# Fitting an antibody to the strands and loops of MAK31

This site on MAK31, a subunit of the Kluyveromyces N-terminal acetyltransferase C complex, poses a problem of mixed chemistry. Its strands and loops set valines and a tyrosine among polar, acidic and basic side chains. A binder has to cover nonpolar surface while compensating the polar groups it takes out of water.

The target sequence is: MNNLSSVKLHDLLGQALYVTLSETRSLTGKLIAIDCKANLLLDEVVENNEGHVRRMGLVSVPFAAVSSVKIKKELVSQIQAMKASIHSQYG

The starting antibody Fv is: VH: EVQLVESGGGLVQPGGSLRLSCAASGFTFSSFSIHWVRQAPGKGLEWVAVIRTSDGEPAYADSVKGRFTISADTSKNTAYLQMNSLRAEDTAVYYCARFGAGDGVGLAYWGQGTLVTVSS VL: DIQMTQSPSSLSASVGDRVTITCRASQDIWSLLAWYQQKPGKAPKLLIYSADDLASGVPSRFSGSGSGTDFTLTISSLQPEDFATYYCQQLYDYPLTFGQGTKVEIK

In silico complex, binder last:
């Protein structure tokens, strides 16, 4: 089980996200900005739409359109380790 | 149960034409794309073409552009690969395949293939 | 076109061995890569989608890793039914090219 409770949306800036919009549509892209309503600005986007891939470049994803956001397990571990190391230095 | 069944393979002379069919069942045909992948005898896999069945948007490998045409008939739940100007190097088993449901990328469902032999 | 280079072309291994197959893309494909198993006379079978996600019904001894250009398929403890040819495929941009295959044989 991935413990994502310690990972915040801002930790993902600059990182690859795998965003599901529906059962037939998903996006892979680099998170470059988040607005105050949690809308995502993704760059270098590749869309999987009904099993047809398309390079889309820069895409703004409304929060309401997002079904899920996934990140690779290696990234989760790296973020968690960095946060634990910071706490260890000051605690 | 998702099923894909290819048909229409056979022996054809160079320069000839052949039409392959991929009959689909067990899923909503108009919600998925159909891919064609071929494998020459004793060789590896080569991606050939795709069609998004909802709107007919195709894509092709460079080796078949201008000679092959992919199409779909949603009323028959069938995709087609029209192969013209056939060459000996087109000899292969032709598979149709489909991505898995959900957000992942990968061809989760495959037919059993149909053999196309291009020989004089 | 994005070229996919698998290593090794073939390998011999014994039941119980840990087997590692690599796939290198000629450009960054993020994690848009799949692994397939194919036995003679059969259609390919999806093992791993999106670089590291196990496909339904695939045994947990199979795993995938990597992103960008370098990817690995690992079989943690080789079983008799795993002797087959393995292919990677990039799903980043058309044409959706495959690697040349890696044949895993009985030692």
């Amino acid at each position: 089980m991935n413990n994502l409770s310690s990972v915040k949306l801002h930790d993902l800036l600059g990182q690859a996200l795998y965003v599901t919009l529906s059962e037939t549509r998903s996006l892979t892209g680099k998170l470059i900005a988040i607005d105050c309503k949690a809308n995502l600005l993704l760059d270098e986007v590749v869309e999987n739409n009904e099993g047809h891939v398309r390079r889309m470049g820069l895409v703004s994803v409304p929060f309401a359109a997002v079904s899920s956001v996934k990140i690779k397990k290696e990234l989760v571990s790296q973020i968690q380790a960095m946060k634990a190391s910071i706490h260890s230095q000051y605690g | 149960e998702v099923q894909l069944v290819e048909s229409g393979g056979g022996l054809v002379q160079p320069g000839g034409s052949l039409r392959l069919s991929c009959a689909a069942s067990g899923f909503t045909f108009s919600s998925f794309s159909i891919h064609w992948v071929r494998q020459a005898p004793g060789k590896g896999l080569e991606w050939v073409a795709v069609i998004r069945t909802s709107d007919g948007e195709p894509a092709y490998a460079d080796s078949v552009k201008g000679r092959f045409t992919i199409s779909a008939d949603t009323s028959k739940n069938t995709a087609y690969l029209q192969m013209n100007s056939l060459r000996a190097e087109d000899t292969a088993v032709y598979y149709c395949a489909r991505f898995g449901a959900g957000d992942g990328v990968g061809l989760a469902y495959w037919g059993q293939g149909t053999l196309v032999t291009v020989s004089s | 076109d994005i070229q996919m280079t698998q290593s090794p072309s073939s390998l011999s291994a014994s039941v119980g061995d840990r087997v590692t197959i690599t796939c290198r893309a000629s450009q960054d494909i993020w994690s848009l890569l799949a692994w397939y198993q194919q036995k003679p006379g059969k259609a390919p079978k999806l093992l791993i989608y999106s670089a590291d996600d196990l496909a339904s019904g695939v045994p947990s001894r199979f795993s995938g890793s990597g992103s960008g250009t370098d990817f690995t398929l690992t079989i943690s403890s080789l079983q008799p039914e795993d002797f087959a040819t393995y292919y990677c495929q990039q799903l980043y941009d058309y044409p959706l090219t495959f690697g040349q295959g890696t044949k895993v044989e009985i030692k």

Every structure and binding effect here comes from computation, and none has been measured. HC and LC mark the antibody's heavy and light chains, each numbered sequentially rather than by an antibody convention. Each mutant is made from the best design so far, the incumbent, and compared with it.

## 1. HC Gly104Tyr/LC Tyr94Lys

HC Gly104Tyr/LC Tyr94Lys comes out behind the starting design in the prediction. Originally, HC Gly104 in CDR-H3 hydrogen-bonds through its backbone to target Asn48, while LC Tyr94 in CDR-L3 lies against target His52 and Val53, hydrogen-bonding to the histidine and to the valine backbone. The mutant cannot be placed reliably, so its contacts are unknown, and either replacement could be responsible.

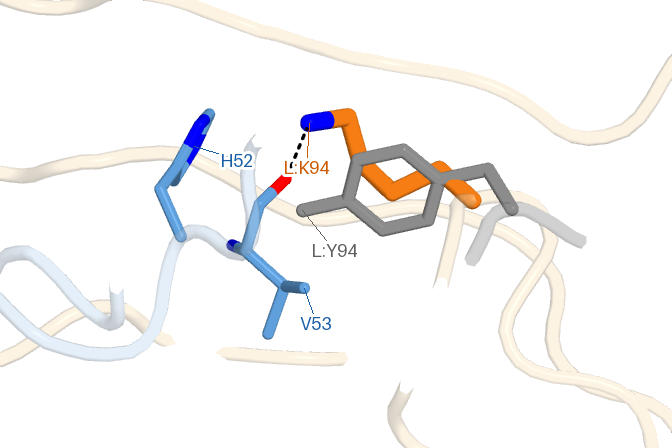
LC Tyr94Lys is shown with the old side chain gray, the new one orange, and target His52 and Val53 blue. In every panel, a dashed line is a polar contact in that particular model; the description keeps to bonds found in a majority of the models.

## 2. HC Pro58Thr/LC Tyr94Asp

With HC Pro58Thr/LC Tyr94Asp, the antibody is more likely to bind, by the model, and this mutant becomes the incumbent. LC Asp94 keeps a hydrogen bond to target His52 but gives up the tyrosine's other contacts. In CDR-H2, HC Pro58 only grazes that histidine, and the threonine has no persistent partner. Nearby, HC Arg52 trades target His52 for Asn49, and HC Glu57 loses hold of the histidine.

A compact carboxylate may suit the imidazole, or removing proline may relax CDR-H2. Because the replacements arrive together, neither can take the credit.

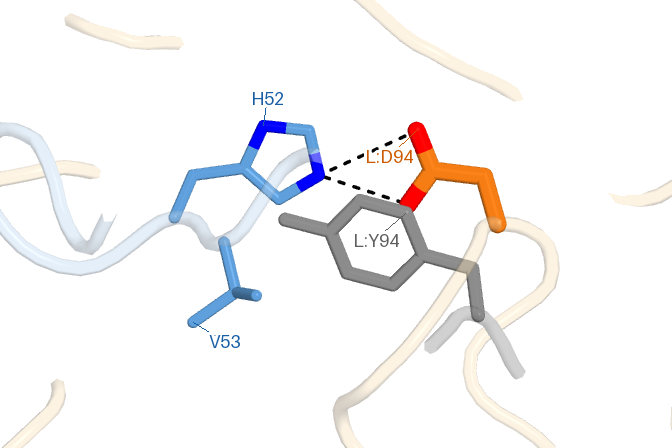
LC Tyr94Asp is shown beside target His52 and Val53.

## 3. LC Asp53Thr/LC Asp94Ser

The prediction puts LC Asp53Thr/LC Asp94Ser far behind the incumbent. Before the change, LC Asp53 in CDR-L2 just reaches target Lys72, and LC Asp94 hydrogen-bonds to target His52. Removing negative charge near a lysine and a histidine could be costly, but the mutant gives no trustworthy arrangement in which to check this. Both aspartates stay.

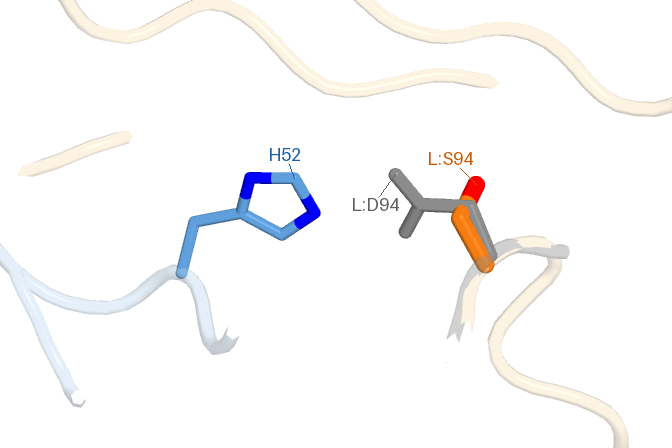
LC Asp94Ser is overlaid on the earlier design's pose, next to target His52.

## 4. HC Arg52Lys

HC Arg52Lys comes out about level in the prediction and is not adopted. The CDR-H2 arginine rests against target Asn49 and Glu50. Lysine retains only the glutamate, while HC Phe99 picks up target His52. A long, positive side chain beside the glutamate seems sufficient, with no evident need for a guanidinium group.

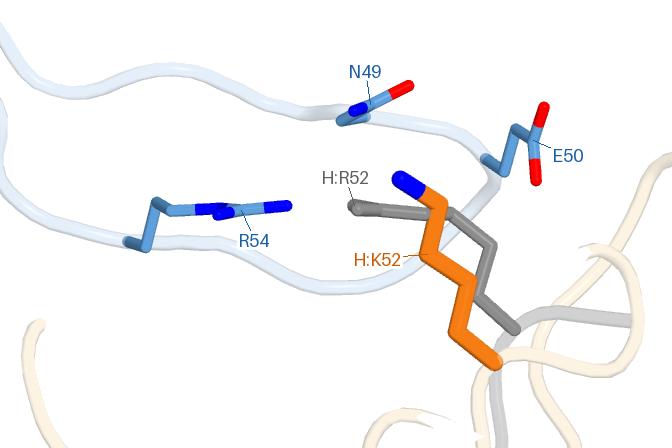
HC Arg52Lys appears with target Asn49, Glu50 and Arg54.

## 5. HC Ser31Leu

By the model, HC Ser31Leu is less likely to bind, so serine remains. This CDR-H1 serine sits at the fringe of target Thr24 and Glu50, whereas leucine settles against the threonine. The added contact may be too little to repay placing a hydrophobic group among polar loop residues.

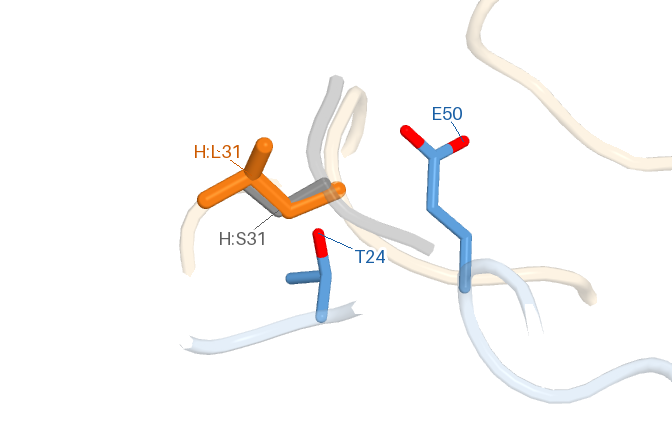
HC Ser31Leu is drawn near target Thr24 and Glu50.

## 6. LC Trp30Asn

LC Trp30Asn comes out ahead in the prediction and is carried forward. The CDR-L1 tryptophan spreads across target Ala16, Thr28, Gly29 and Glu44, while asparagine contacts only Thr28. Contacts appear elsewhere, however: LC Leu32 meets target Thr28, LC Leu96 meets target Val53, and HC Glu57 returns to target His52.

One reading is that the bulky indole keeps the rest of the antibody from seating closely. A smaller, polar side chain would then cover less surface itself but allow a better overall fit.

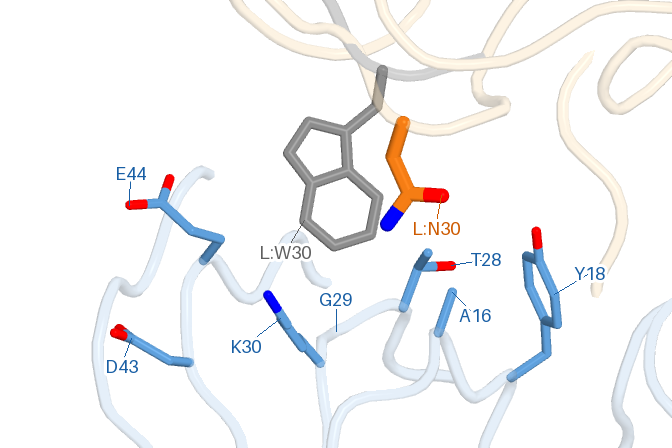
LC Trp30Asn is shown among target residues including Ala16, Thr28, Gly29 and Glu44.

## 7. LC Ser31Arg

Against the new incumbent, LC Ser31Arg falls behind in the prediction. Serine and arginine both hydrogen-bond from CDR-L1 to target Tyr18, but arginine also brings its positive charge against target Lys72. That lysine loses its hydrogen bond to the LC Ser50 backbone and its packing with LC Asp52. Repulsion and crowding probably disturb the way CDR-L2 holds it.

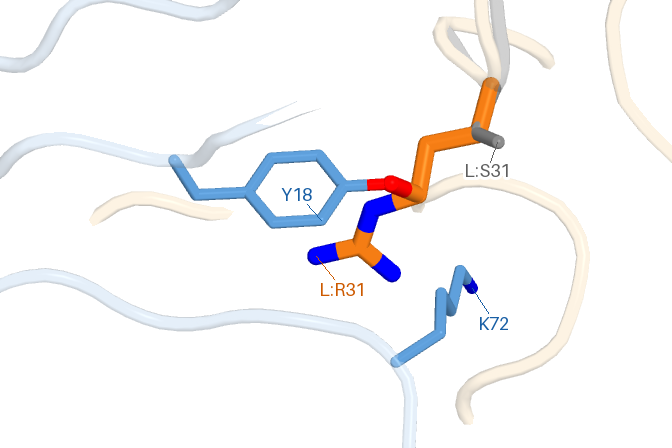
LC Ser31Arg appears alongside target Tyr18 and Lys72.

## 8. LC Asp93Tyr

The LC Asp93Tyr mutant is far less likely to bind, by the model. The CDR-L3 aspartate forms a salt bridge with target Arg55, and tyrosine preserves the contact without the charge pairing. The antibody also shifts, with HC Ser33 exchanging its hydrogen bonds to the target Glu50 backbone for bonding to target His52. The salt bridge may therefore help set the register of the whole interface.

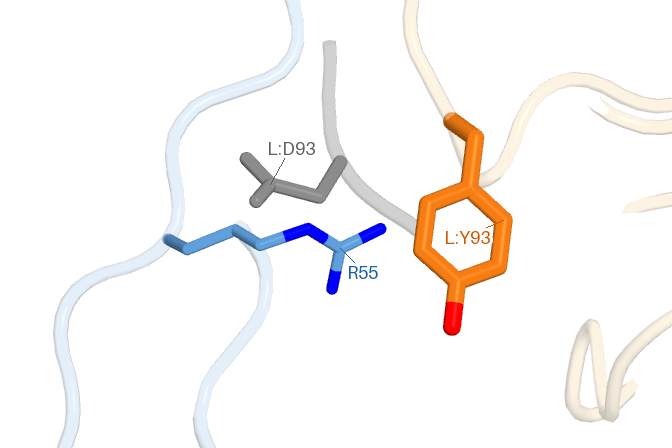
LC Asp93Tyr is shown with target Arg55.

## 9. LC Tyr92Ser

LC Tyr92Ser leaves the prediction essentially unchanged, and the incumbent stands. In CDR-L3, the tyrosine lies over target Val46 and Arg55, whereas serine hydrogen-bonds to the arginine. The polar interaction plausibly offsets the lost packing, which suggests that the ring is dispensable.

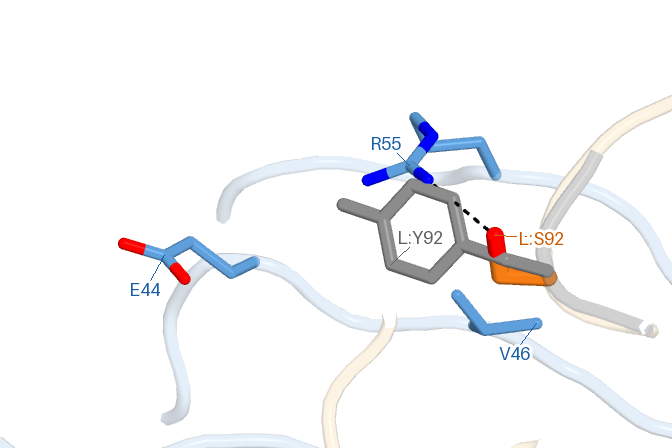
LC Tyr92Ser is drawn with target Glu44, Val46 and Arg55.

## 10. LC Asn30Ser

LC Asn30Ser makes binding less likely, by the model. Asparagine sits against target Thr28, but the shorter serine only skims target Ala16, Tyr18 and Thr28. Taken with the tryptophan result, this suggests a preference for intermediate size, long enough to reach the threonine without obstructing the fit.

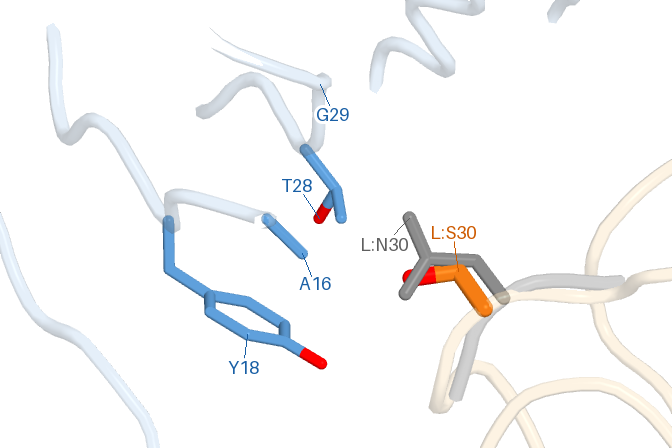
LC Asn30Ser appears with target Ala16, Tyr18, Thr28 and Gly29.

## 11. HC Thr58Ser/HC Phe99Arg

The double mutant HC Thr58Ser/HC Phe99Arg comes out behind in the prediction. HC position 58 is marginal to target His52 with either side chain. In CDR-H3, HC Phe99 covers target Asn48, Gly51 and Val53, of which arginine keeps only the glycine.

HC Asp103 gains a hydrogen bond to target Ser26, but those from HC Gly104 to target Asn48 and from LC Ser31 to target Tyr18 disappear, as does the contact of LC Leu96 with target Val53. Losing the ring is the likelier cause, although this mutant does not isolate it.

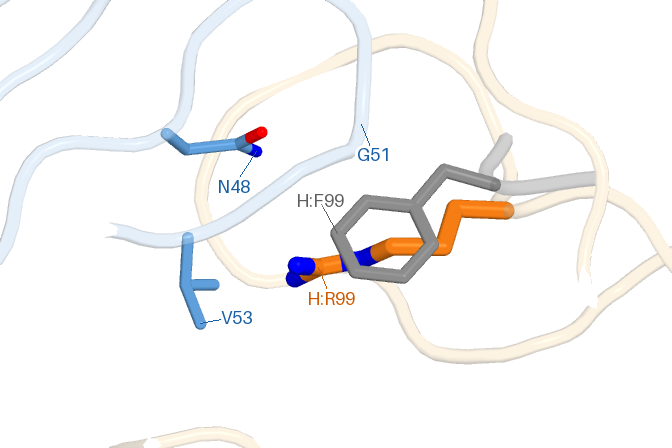
HC Phe99Arg is shown beside target Asn48, Gly51 and Val53.

## 12. LC Tyr92Glu

With LC Tyr92Glu, the design drops far behind in the prediction. Glutamate maintains the tyrosine's contacts with target Val46 and Arg55 and even adds a salt bridge to the arginine, while HC Asp103 loses its hydrogen bond to target Thr20.

These contacts hardly explain so large a setback. Since neutral tyrosine and serine are both tolerated, the charge may be the trouble, lying against a valine and near both target Glu44 and LC Asp93.

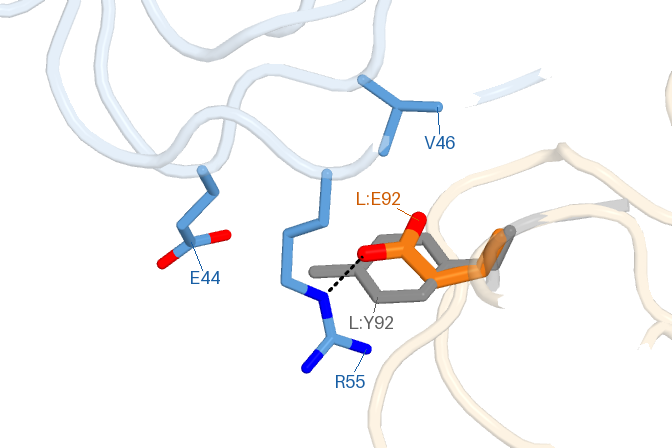
LC Tyr92Glu appears near target Glu44, Val46 and Arg55.

## 13. LC Leu96Met

By the model, LC Leu96Met is much less likely to bind. Either side chain reaches from CDR-L3 to target Val53, but with methionine, HC Glu57 parts from target His52 and LC Leu32 from target Thr28. Branched leucine may support a fit that the longer, more flexible methionine cannot, though the local contact leaves the size of the effect unexplained.

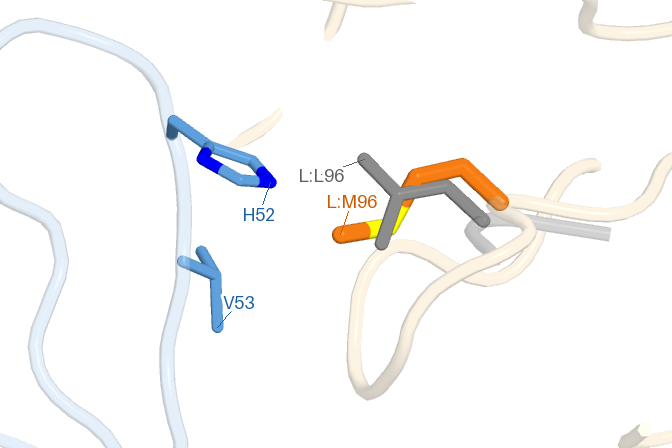
LC Leu96Met is drawn beside target His52 and Val53.

## 14. HC Phe99Leu

HC Phe99Leu comes out far behind in the prediction. The incumbent's ring spans target Asn48, Gly51 and Val53, while the mutant has no dependable binding geometry to inspect. Here the replacement stands alone, and it suggests that hydrophobicity is not enough. A flat aromatic face may be what fits over the backbone exposed at a glycine.

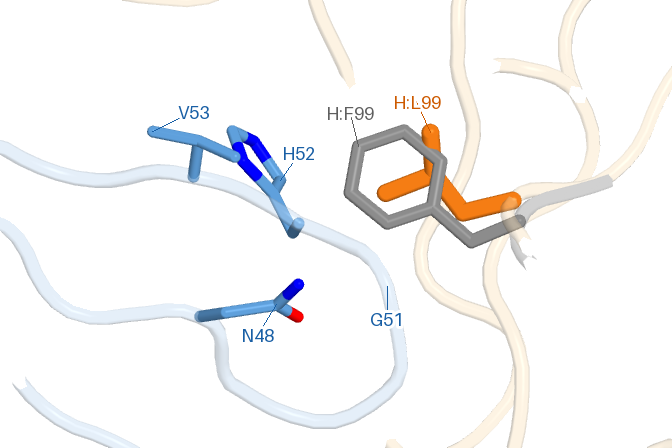
HC Phe99Leu is shown with target Asn48, Gly51, His52 and Val53.

## 15. HC Gly104Ala

HC Gly104Ala is about as likely to bind as the incumbent, by the model, and glycine is retained. Its backbone hydrogen bond to target Asn48 is absent with alanine, which finds no lasting contact, and HC Asp103 loses its bond to target Thr20. Neither interaction appears essential.

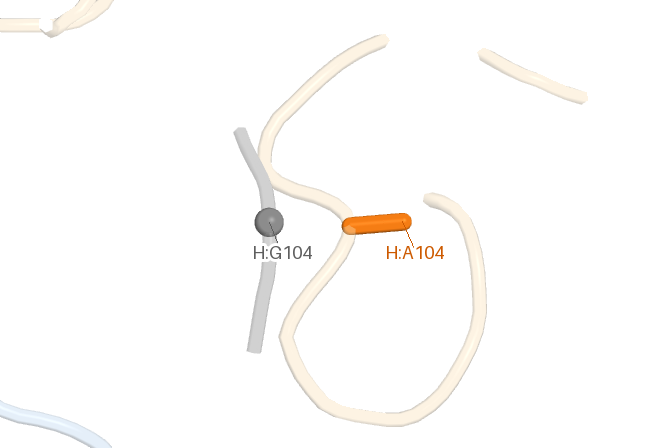
HC Gly104Ala is shown with no target residue close enough to be drawn.

## 16. HC Glu57Asp

The prediction is roughly a tie for HC Glu57Asp, so glutamate stays. Both acids lean from CDR-H2 against target His52, and in the mutant HC Ser33 adds a hydrogen bond to that histidine's backbone. The position seems to accommodate either length of acidic side chain.

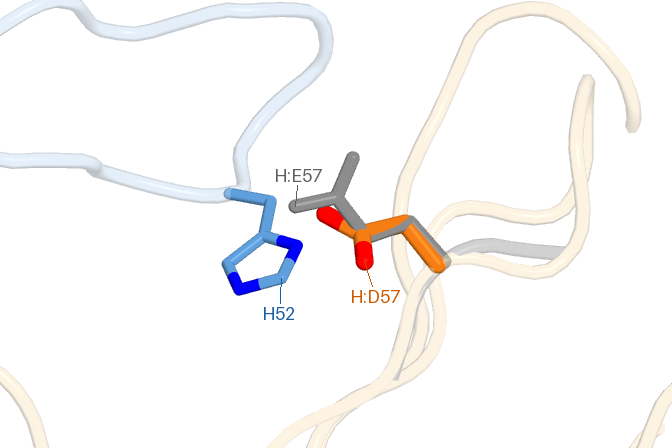
HC Glu57Asp appears next to target His52.

## 17. HC Gly102Asp

HC Gly102Asp comes out neither clearly ahead nor behind in the prediction and is not kept. The CDR-H3 glycine only brushes target Glu23 and Asn48, and aspartate engages nothing consistently. The hydrogen bond from HC Gly104 to target Asn48 is lost, again at little apparent cost.

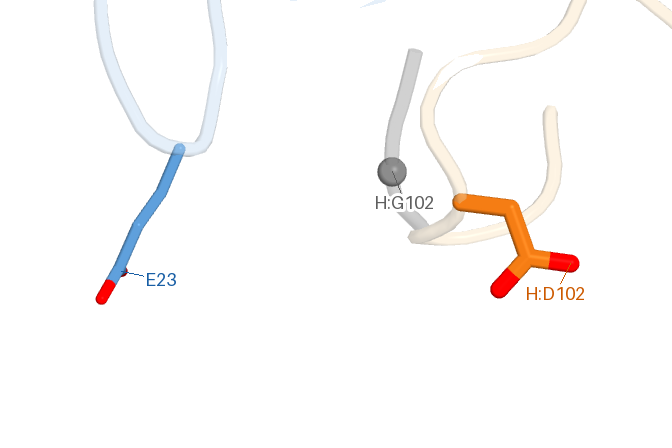
HC Gly102Asp is drawn with target Glu23.

## The resulting design and what MAK31 asks of a binder

The best design is mutant 6, which carries HC Pro58Thr/LC Trp30Asn/LC Tyr94Asp. It comes out far ahead of the start in the prediction, with an interface modelled at moderate confidence.

Its sequence is: VH: EVQLVESGGGLVQPGGSLRLSCAASGFTFSSFSIHWVRQAPGKGLEWVAVIRTSDGETAYADSVKGRFTISADTSKNTAYLQMNSLRAEDTAVYYCARFGAGDGVGLAYWGQGTLVTVSS VL: DIQMTQSPSSLSASVGDRVTITCRASQDINSLLAWYQQKPGKAPKLLIYSADDLASGVPSRFSGSGSGTDFTLTISSLQPEDFATYYCQQLYDDPLTFGQGTKVEIK

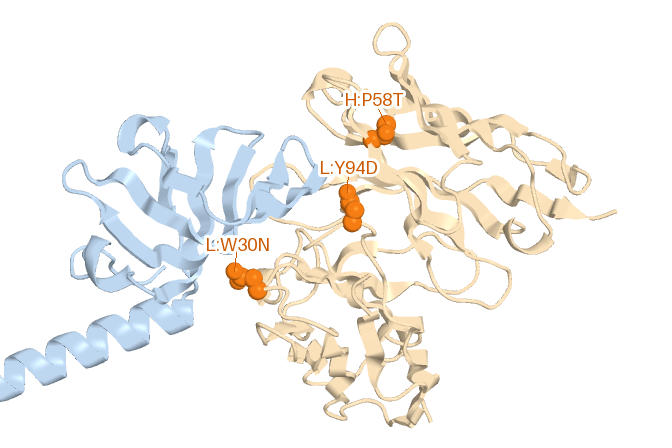
The final complex shows the target in pale blue, the antibody in pale orange, and the side chains that differ from the start as orange spheres.

The predictions favor specific nonpolar shapes around target Val53: an aromatic ring at HC 99, also covering target Asn48 and Gly51, and leucine at LC 96. Beside these, they favor aspartate at LC 93 to pair with target Arg55. Aspartates at LC 94, facing target His52, and LC 53, salt-bridged to target Lys72 in the final model, also look useful, although that evidence comes from double mutants. At LC 30, against target Thr28, medium-sized asparagine is preferred to tryptophan or serine.

The modelled interface also uses HC Ser33 and HC His35 to hold the backbone of target Glu50 and Gly51, HC Asp103 to pair with target Lys70, and LC Asp52 to pair with target Lys72, though none is tested by replacement. There is latitude for lysine at HC 52, aspartate at HC 57 or HC 102, alanine at HC 104 and serine at LC 92.

The predictions discourage positive charge at LC 31 beside target Lys72, glutamate at LC 92, and leucine on the polar rim at HC 31. Each of these adds a contact yet comes out behind, so a new contact is best judged by how well its charge and shape suit the surrounding interface.